The target is a LysM domain-containing protein from an Acidobacteriota bacterium.

Target sequence: MPNPNLLEVGSQIVVPASVAPPRAPTKYTVGPGDTLWTIAQRQLHRSSCWSCIARANPELRDANLLHEGQVLLIPASCQP

Starting antibody Fv, with heavy and light chains each numbered sequentially: VH: EVQLVESGGGLVQPGGSLRLSCAASGFTFSSYQMNWVRQAPGKGLEWVANIEQSEGYTYYVDSVRGRFTISRDNAKNSLYLQMNSLRAEDTAVYYCARNSPPTSRYSGTTIDYWGQGTLVTVSS VL: DIQMTQSPSTLSASVGDRVTITCRASQSIDIQLAWYQQKPRKAPKLLIYKASTLQSGVPSRFSGSGSGTEFTLTISSLQPDDFATYYCQQSVDLPWTFGGGTKVEIK

This is the structural model for those sequences.
Amino acid sequence: MPNPNLLEVGSQIVVPASVAPPRAPTKYTVGPGDTLWTIAQRQLHRSSCWSCIARANPELRDANLLHEGQVLLIPASCQP
Amino acid sequence: EVQLVESGGGLVQPGGSLRLSCAASGFTFSSYQMNWVRQAPGKGLEWVANIEQSEGYTYYVDSVRGRFTISRDNAKNSLYLQMNSLRAEDTAVYYCARNSPPTSRYSGTTIDYWGQGTLVTVSS
Amino acid sequence: DIQMTQSPSTLSASVGDRVTITCRASQSIDIQLAWYQQKPRKAPKLLIYKASTLQSGVPSRFSGSGSGTEFTLTISSLQPDDFATYYCQQSVDLPWTFGGGTKVEIK
């Protein structure tokens, strides 16, 4: 049975934090058409990590919209 | 009316190349992520590739990464799939497919419209 | 990768029957599940997204339920137009993956 998707968790291998040094949080400027899902896919390599971005930016709970040009804190790692 | 029309399928030998096209109409093409999904004869569906609204971000299933290139021309309302180093297991009907827009900043999207497909046969 | 397992693979039913198809994800996908209908030599058609939301134009006899890892597509009273193959699909994480399909055949 051929299965091109033999890797766990999408197409990427997840490396535990104890294997690699932690990276610092970064800032991301929201572009046209961005959602937390697309930002998480680009920056954290998993769309489900949008929840980690939401937690890192508590002001989003008080606003219903992402605005182009808005700056978000992207955590260094994520367990959604 | 959303329409997606694939073309460029055909018979090709293993190791060969083929370029698929998808002509889009009935919606603002540049505002949507687009996909290729394939179905081997008598088999199920397999997602192949996705491209975001511009050409900057593309995603592939592992079995085609490095061999296939998804691209788009927003001025021509067209989606493309360049397929190189073709193998027998790439034999399938290839569908052009559109993502729905997200309903909130917290939700993902899904494929909401499909073309009728174009057949690619890789055989000696 | 998230594996999607559909059951049954083939189902024989009569017009008027209640039909239930199940889909299981290898890890939680919350509600990010879609159901597609495909007739022979035709493209798939979206029926349900976000596990339970009907796509516009889809008859109300179709319904979806579930969250996490277990999902169900139900046809409350099967019609002649409903004999087709049905696929579930997750869109939580790449690669997006489909179930193996359920072919609904006339008994």

All structures and binding changes described here are computational predictions, unconfirmed by measurement.

## Step 1: heavy 109 and light 92

Problem. How does heavy T109->P + light V92->N, in CDR-H3 and CDR-L3, affect the starting design?

Solution. The variant is predicted to bind better and becomes the current lead. The starting design cannot be placed reliably on the target, but this one can. Light N92 lies against target W37, and its backbone hydrogen-bonds to target S47. Heavy P109 makes no persistent contact, though proline may help by restricting the loop's shape. Either mutation, or both, could account for the gain.

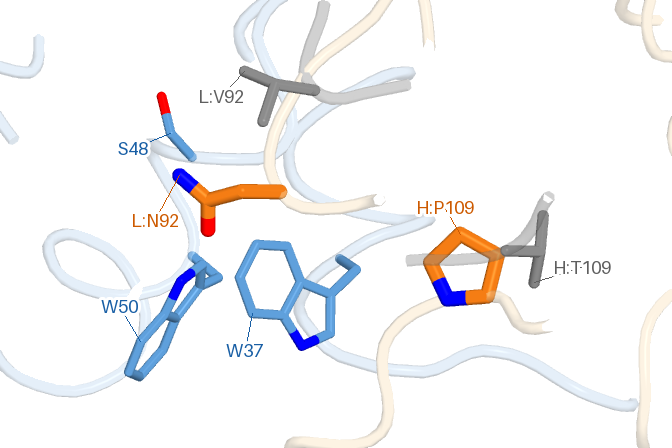
Light V92->N + heavy T109->P with target W37, S48 and W50, showing old side chains in gray, new ones in orange and target residues in blue. Each close-up shows one of several predicted models, with close polar atoms joined by dashes; some don't hold up in repeat predictions, and the text doesn't count them.

## Step 2: heavy 58 and light 93

Problem. What follows from heavy T58->S + light D93->L, in CDR-H2 and CDR-L3?

Solution. This is expected to be a weaker binder, so the lead stands. In the lead, light D93 forms a salt bridge with target R46 and hydrogen-bonds to the backbone and side chains of target S47 and S48. A leucine side chain can do neither, and the variant's placement becomes uncertain. Heavy T58 has no lasting contact to lose, making the aspartate the likelier cause, although the pair does not isolate it.

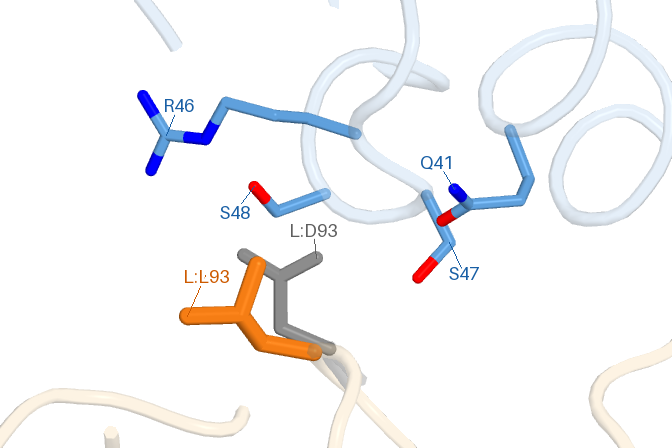
Light D93->L laid onto the earlier design's pose, with target Q41, R46, S47 and S48.

## Step 3: heavy 105

Problem. Heavy R105->L trades a positive charge for a hydrophobic side chain in CDR-H3. Does binding change?

Solution. The mutation is predicted to be roughly neutral, and the lead is unchanged. Heavy R105 rests against target L36, L60, R61 and L66, hydrogen-bonds to the backbone of target R61 and forms a salt bridge with target D62. Leucine gives up those side-chain bonds and settles among target L60, A63, N64, L65 and L66, keeping a backbone bond to target N64. Heavy Y106 also loses its backbone hydrogen bond to target W37. Nonpolar contact with this leucine-rich patch plausibly offsets the polar losses.

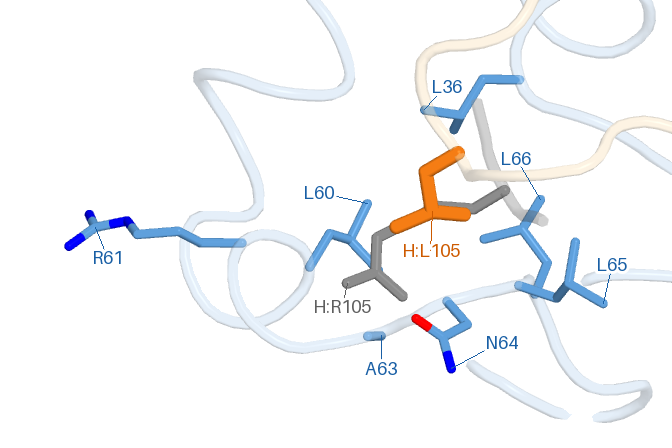
Heavy R105->L with target L36, L60, R61, N64, L65 and L66.

## Step 4: heavy 59 and 107

Problem. How does the lead respond to heavy Y59->I + heavy S107->P, in CDR-H2 and CDR-H3?

Solution. The variant is predicted to bind far more weakly and is set aside. In the lead, heavy Y59 leans on target Q41, while heavy S107 only grazes target T35 and W37. Isoleucine may not replace the ring's broad surface, and proline may distort CDR-H3. Both explanations are tentative, since the variant has no dependable modelled complex.

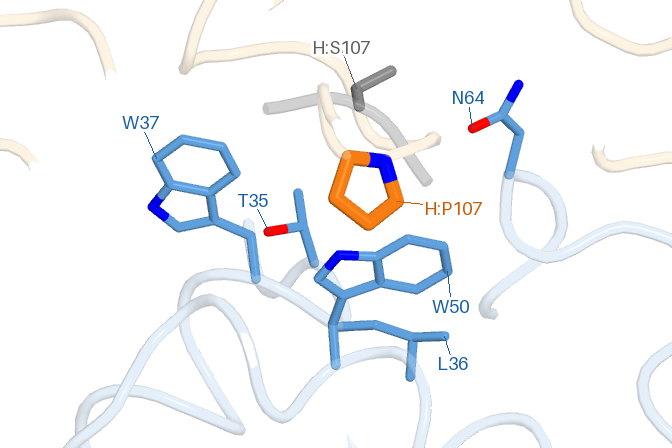
Heavy S107->P with target T35, L36, W37, W50 and N64.

## Step 5: light 93 and 94

Problem. Light D93->T + light L94->I puts two beta-branched residues side by side in CDR-L3. What is the effect?

Solution. The pair is computed to be highly unfavorable and is not kept. No clear binding mode remains. Threonine can hydrogen-bond, but it lacks the charge that pairs light D93 with target R46. Isoleucine reshapes the side chain with which light L94 meets target Q41. As in step 2, the result is consistent with a need for aspartate, but the second mutation may contribute.

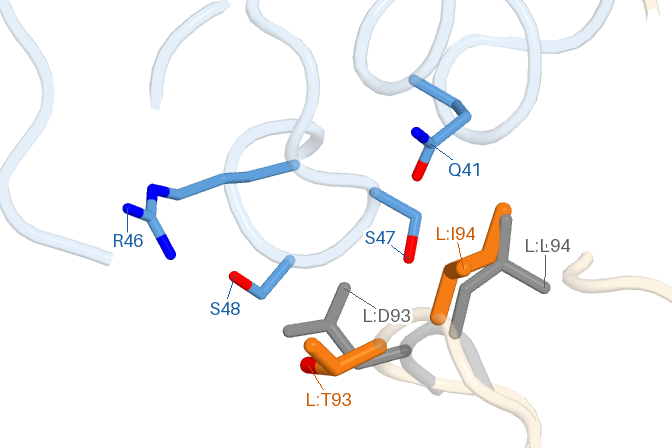
Light D93->T + light L94->I with target Q41, R46, S47 and S48.

## Step 6: light 94

Problem. What happens when light L94->G alone removes a CDR-L3 side chain?

Solution. The design is predicted to bind worse, so leucine stays. Glycine has no side chain to set against target Q41, and the antibody's position on the target becomes unclear. The cost may come from that missing contact or from extra flexibility next to light D93.

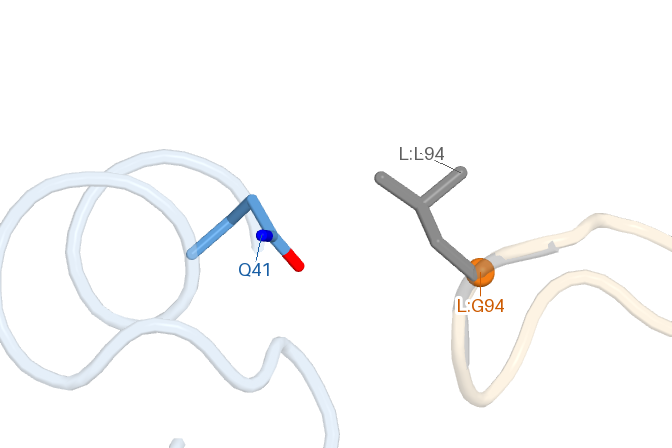
Light L94->G laid onto the earlier design's pose, with target Q41.

## Step 7: heavy 52 and light 92

Problem. How does heavy E52->L + light N92->A, making a polar position nonpolar in both CDR-H2 and CDR-L3, compare with the lead?

Solution. It is expected to be a much weaker binder and is dropped. Leucine cannot maintain the salt bridge between heavy E52 and target R42, and alanine offers target W37 less surface than light N92 does. Either loss could matter, and the model yields no reliable complex to help distinguish them.

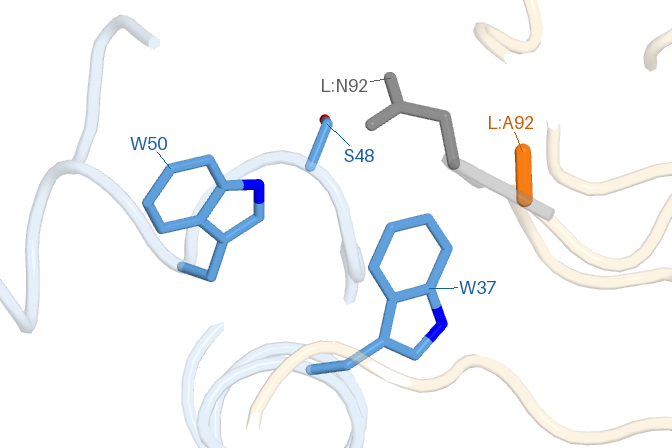
Light N92->A with target W37, S48 and W50.

## Step 8: heavy 100 and 105

Problem. What does heavy S100->T + heavy R105->L do within CDR-H3?

Solution. The combination is predicted to be beneficial, and both mutations enter the current lead. Heavy L105 nestles among target L36, L60, L65 and L66, giving up arginine's salt bridge but retaining the backbone bond to target N64. Heavy E52 gains contact with target T38, while heavy Y106 again loses its bond to target W37.

Because heavy R105->L alone is about neutral in step 3, heavy T100 appears to make the difference, by itself or together with the leucine. Neither serine nor threonine there touches the target consistently, so the effect is probably indirect, perhaps through loop shape.

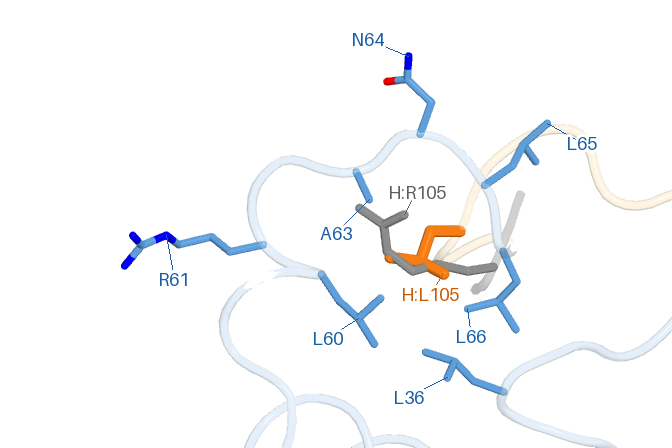
Heavy R105->L with target L36, L60, N64, L65 and L66.

## Step 9: heavy 57

Problem. Heavy Y57->L replaces an aromatic side chain in CDR-H2 with an aliphatic one. How does it fare?

Solution. It is predicted to be strongly deleterious, and tyrosine is retained. Heavy Y57 lies against target R42, the same arginine that pairs with heavy E52. With leucine, the model finds no convincing placement. A flat aromatic ring suits arginine's planar, charged group, which suggests that hydrophobicity alone is not enough here.

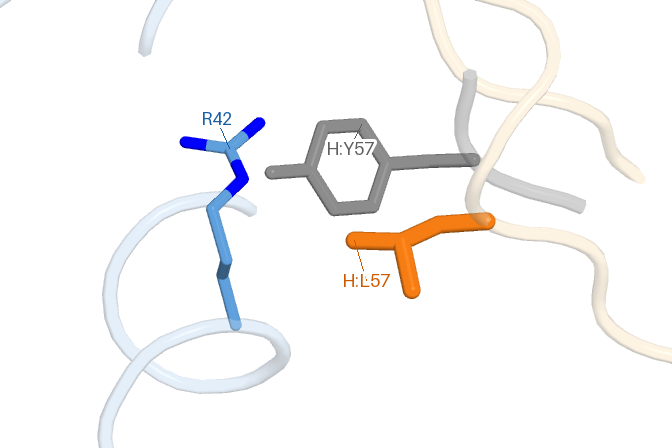
Heavy Y57->L with target R42.

## Step 10: heavy 32 and 108

Problem. Heavy Y32->S + heavy G108->E shrinks a CDR-H1 residue and enlarges one in CDR-H3. What is the net result?

Solution. The variant is predicted to bind more tightly and takes over as the current lead. Heavy G108 only brushes target W37, whereas glutamate makes fuller contact, plausibly through its methylene groups. Heavy position 32 has no sustained contact before or after.

The surrounding loop contacts also change. Heavy P102 reaches target G33, and heavy L105 gains target V30 and D34 while losing target L65 and its bond to target N64. Heavy Y106 loses touch with target W50. Better coverage of target W37 is a reasonable explanation, but neither mutation is tested alone.

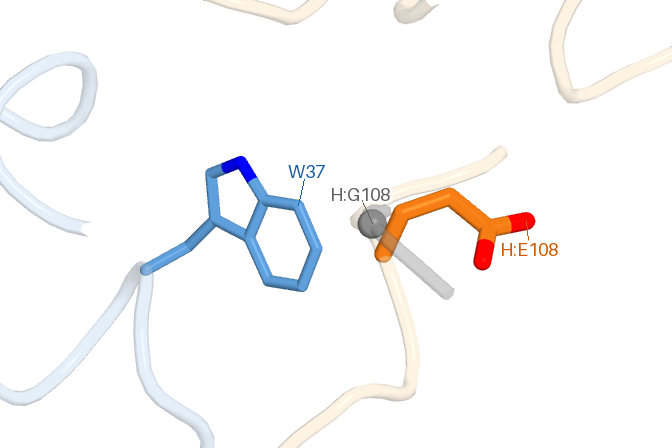
Heavy G108->E with target W37.

## Step 11: heavy 106

Problem. What comes of heavy Y106->W, which enlarges an aromatic residue in CDR-H3?

Solution. The mutation is computed to be favorable and is carried forward. Heavy Y106 contacts target L36 and L60 and hydrogen-bonds to the latter's backbone. Tryptophan preserves all of this and also reaches target W50 and A54. Its larger ring system seems to fill the hydrophobic site more completely while still supplying a hydrogen-bond donor.

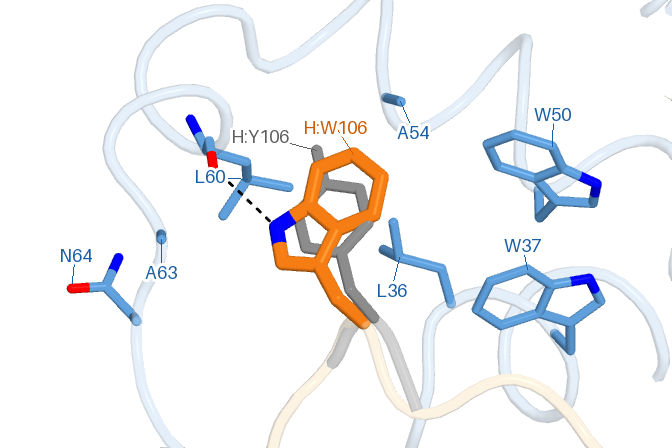
Heavy Y106->W with target L36, W50, A54 and L60.

## Step 12: heavy 109 and light 94

Problem. Heavy P109->N + light L94->D makes CDR-H3 and CDR-L3 more polar. How does binding respond?

Solution. The design is predicted to bind far worse, leaving the lead in place. Heavy P109 by now sits against target W37, whereas asparagine only skims target W37 and T38. Light D94 exchanges leucine's contact with target Q41 for hydrogen bonds to target S47. Contacts also vanish between heavy W106 and target A54, heavy E108 and target W37, and light N92 and target S48. The new hydrogen bonds apparently cannot pay for looser packing across both chains.

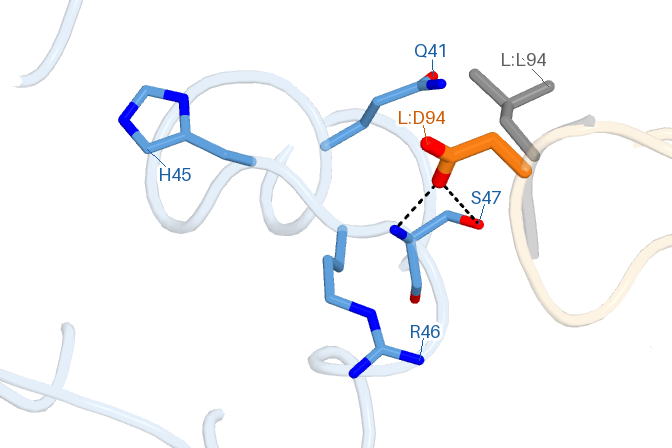
Light L94->D with target Q41, H45, R46 and S47, the old binder laid onto the new pose.

## Step 13: heavy 104 and 105

Problem. What is the effect of adjacent glutamates in CDR-H3, from heavy S104->E + heavy L105->E?

Solution. This is expected to be a far weaker binder and is not adopted. In the current lead, heavy S104 touches target L65. Heavy L105 fits among target V30, T35, L36 and L60, with a backbone bond to target L36. The variant has no well-defined bound position, probably because burying negative charges on this largely nonpolar surface is costly. Arginine is tolerated earlier at heavy 105, but it has a longer nonpolar stem and can pair with target D62, which glutamate would tend to repel.

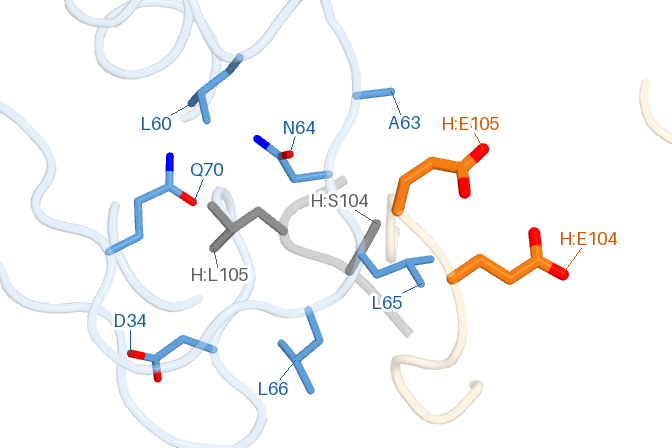
Heavy S104->E + heavy L105->E laid onto the earlier design's pose, with target D34, L60, L65 and L66.

## Step 14: heavy 109 and light 91

Problem. Heavy P109->Y + light S91->V adds bulk to CDR-H3 and CDR-L3. Which way does binding move, if at all?

Solution. The pair is computed to be very unfavorable, so the lead is kept. Heavy Y109 maintains proline's contact with target W37 and adds target T38. Light V91, like the serine before it, makes only glancing contact with target W37. These contacts do not explain the large drop. Losing proline's backbone constraint or crowding the loops are both possibilities.

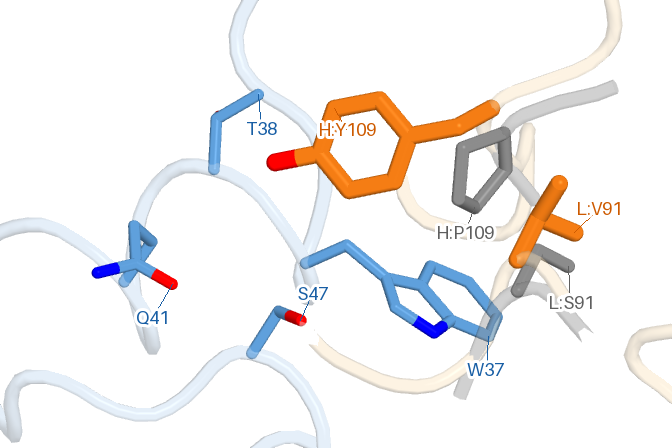
Heavy P109->Y + light S91->V with target W37, T38, Q41 and S47.

## Step 15: heavy 109 and light 94

Problem. How does heavy P109->S + light L94->I, in the same two loops, compare with the current lead?

Solution. It is predicted to bind much more weakly, and neither mutation is retained. Heavy S109 still meets target W37 and light I94 still meets target Q41, but the antibody shifts on the target. Heavy L105 leaves target V30 and T35 for target L65 and L66. Heavy Y59 loses target Q41, and heavy Q53 gains a hydrogen bond to the backbone of target G33. The original residues may help set the overall alignment, though their roles cannot be separated here.

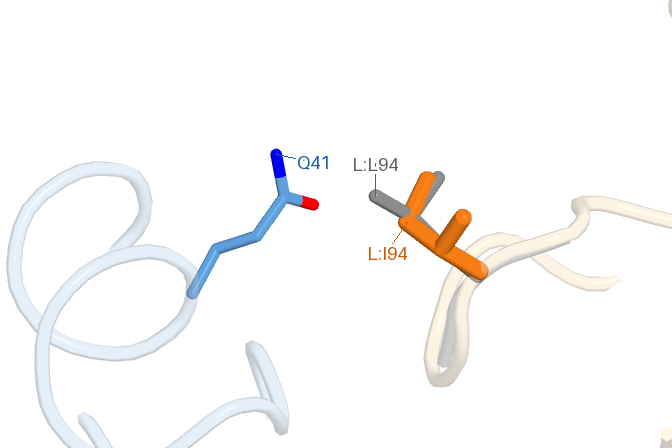
Light L94->I with target Q41, the old binder laid onto the new pose.

## The resulting design

The best design overall is the lead from step 11, which is predicted to bind far better than the start and has a confidently modelled interface. It carries heavy Y32->S + heavy S100->T + heavy R105->L + heavy Y106->W + heavy G108->E + heavy T109->P + light V92->N.

Final sequence: VH: EVQLVESGGGLVQPGGSLRLSCAASGFTFSSSQMNWVRQAPGKGLEWVANIEQSEGYTYYVDSVRGRFTISRDNAKNSLYLQMNSLRAEDTAVYYCARNTPPTSLWSEPTIDYWGQGTLVTVSS VL: DIQMTQSPSTLSASVGDRVTITCRASQSIDIQLAWYQQKPRKAPKLLIYKASTLQSGVPSRFSGSGSGTEFTLTISSLQPDDFATYYCQQSNDLPWTFGGGTKVEIK

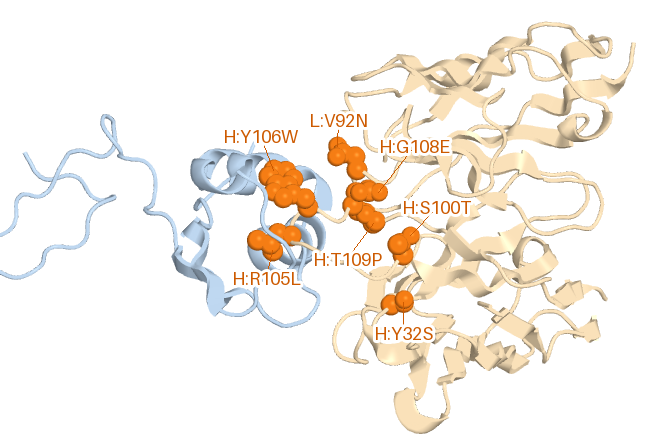
The whole final complex, with the target in pale blue, the binder in pale orange and side chains that differ from the start as orange spheres.

The predictions favor a CDR-H3 that covers the hydrophobic surface around target L36 and L60. Tryptophan at heavy 106 is the clearest single gain, and leucine suits heavy 105 when paired with heavy T100. Backbone hydrogen bonds join heavy T103 to target L66 and heavy L105 to target L36, while heavy E108, heavy P109 and light Q32 cover target W37.

Around this center, the models favor acidic side chains facing arginines: heavy E52 for target R42 and light D93 for target R46. They also favor an aromatic ring at heavy 57 against target R42, polar light N92 beside target S47, S48 and W50, and heavy Y59 and light L94 against target Q41.

Single mutations predict a cost for replacing heavy Y57 with leucine or light L94 with glycine. Paired mutations, whose blame is less certain, argue against removing either salt bridge, placing glutamates at heavy 104 and 105, putting proline at heavy 107 or replacing heavy P109. A substitute that keeps its local contact, or adds hydrogen bonds, can still belong to a design predicted to bind much worse.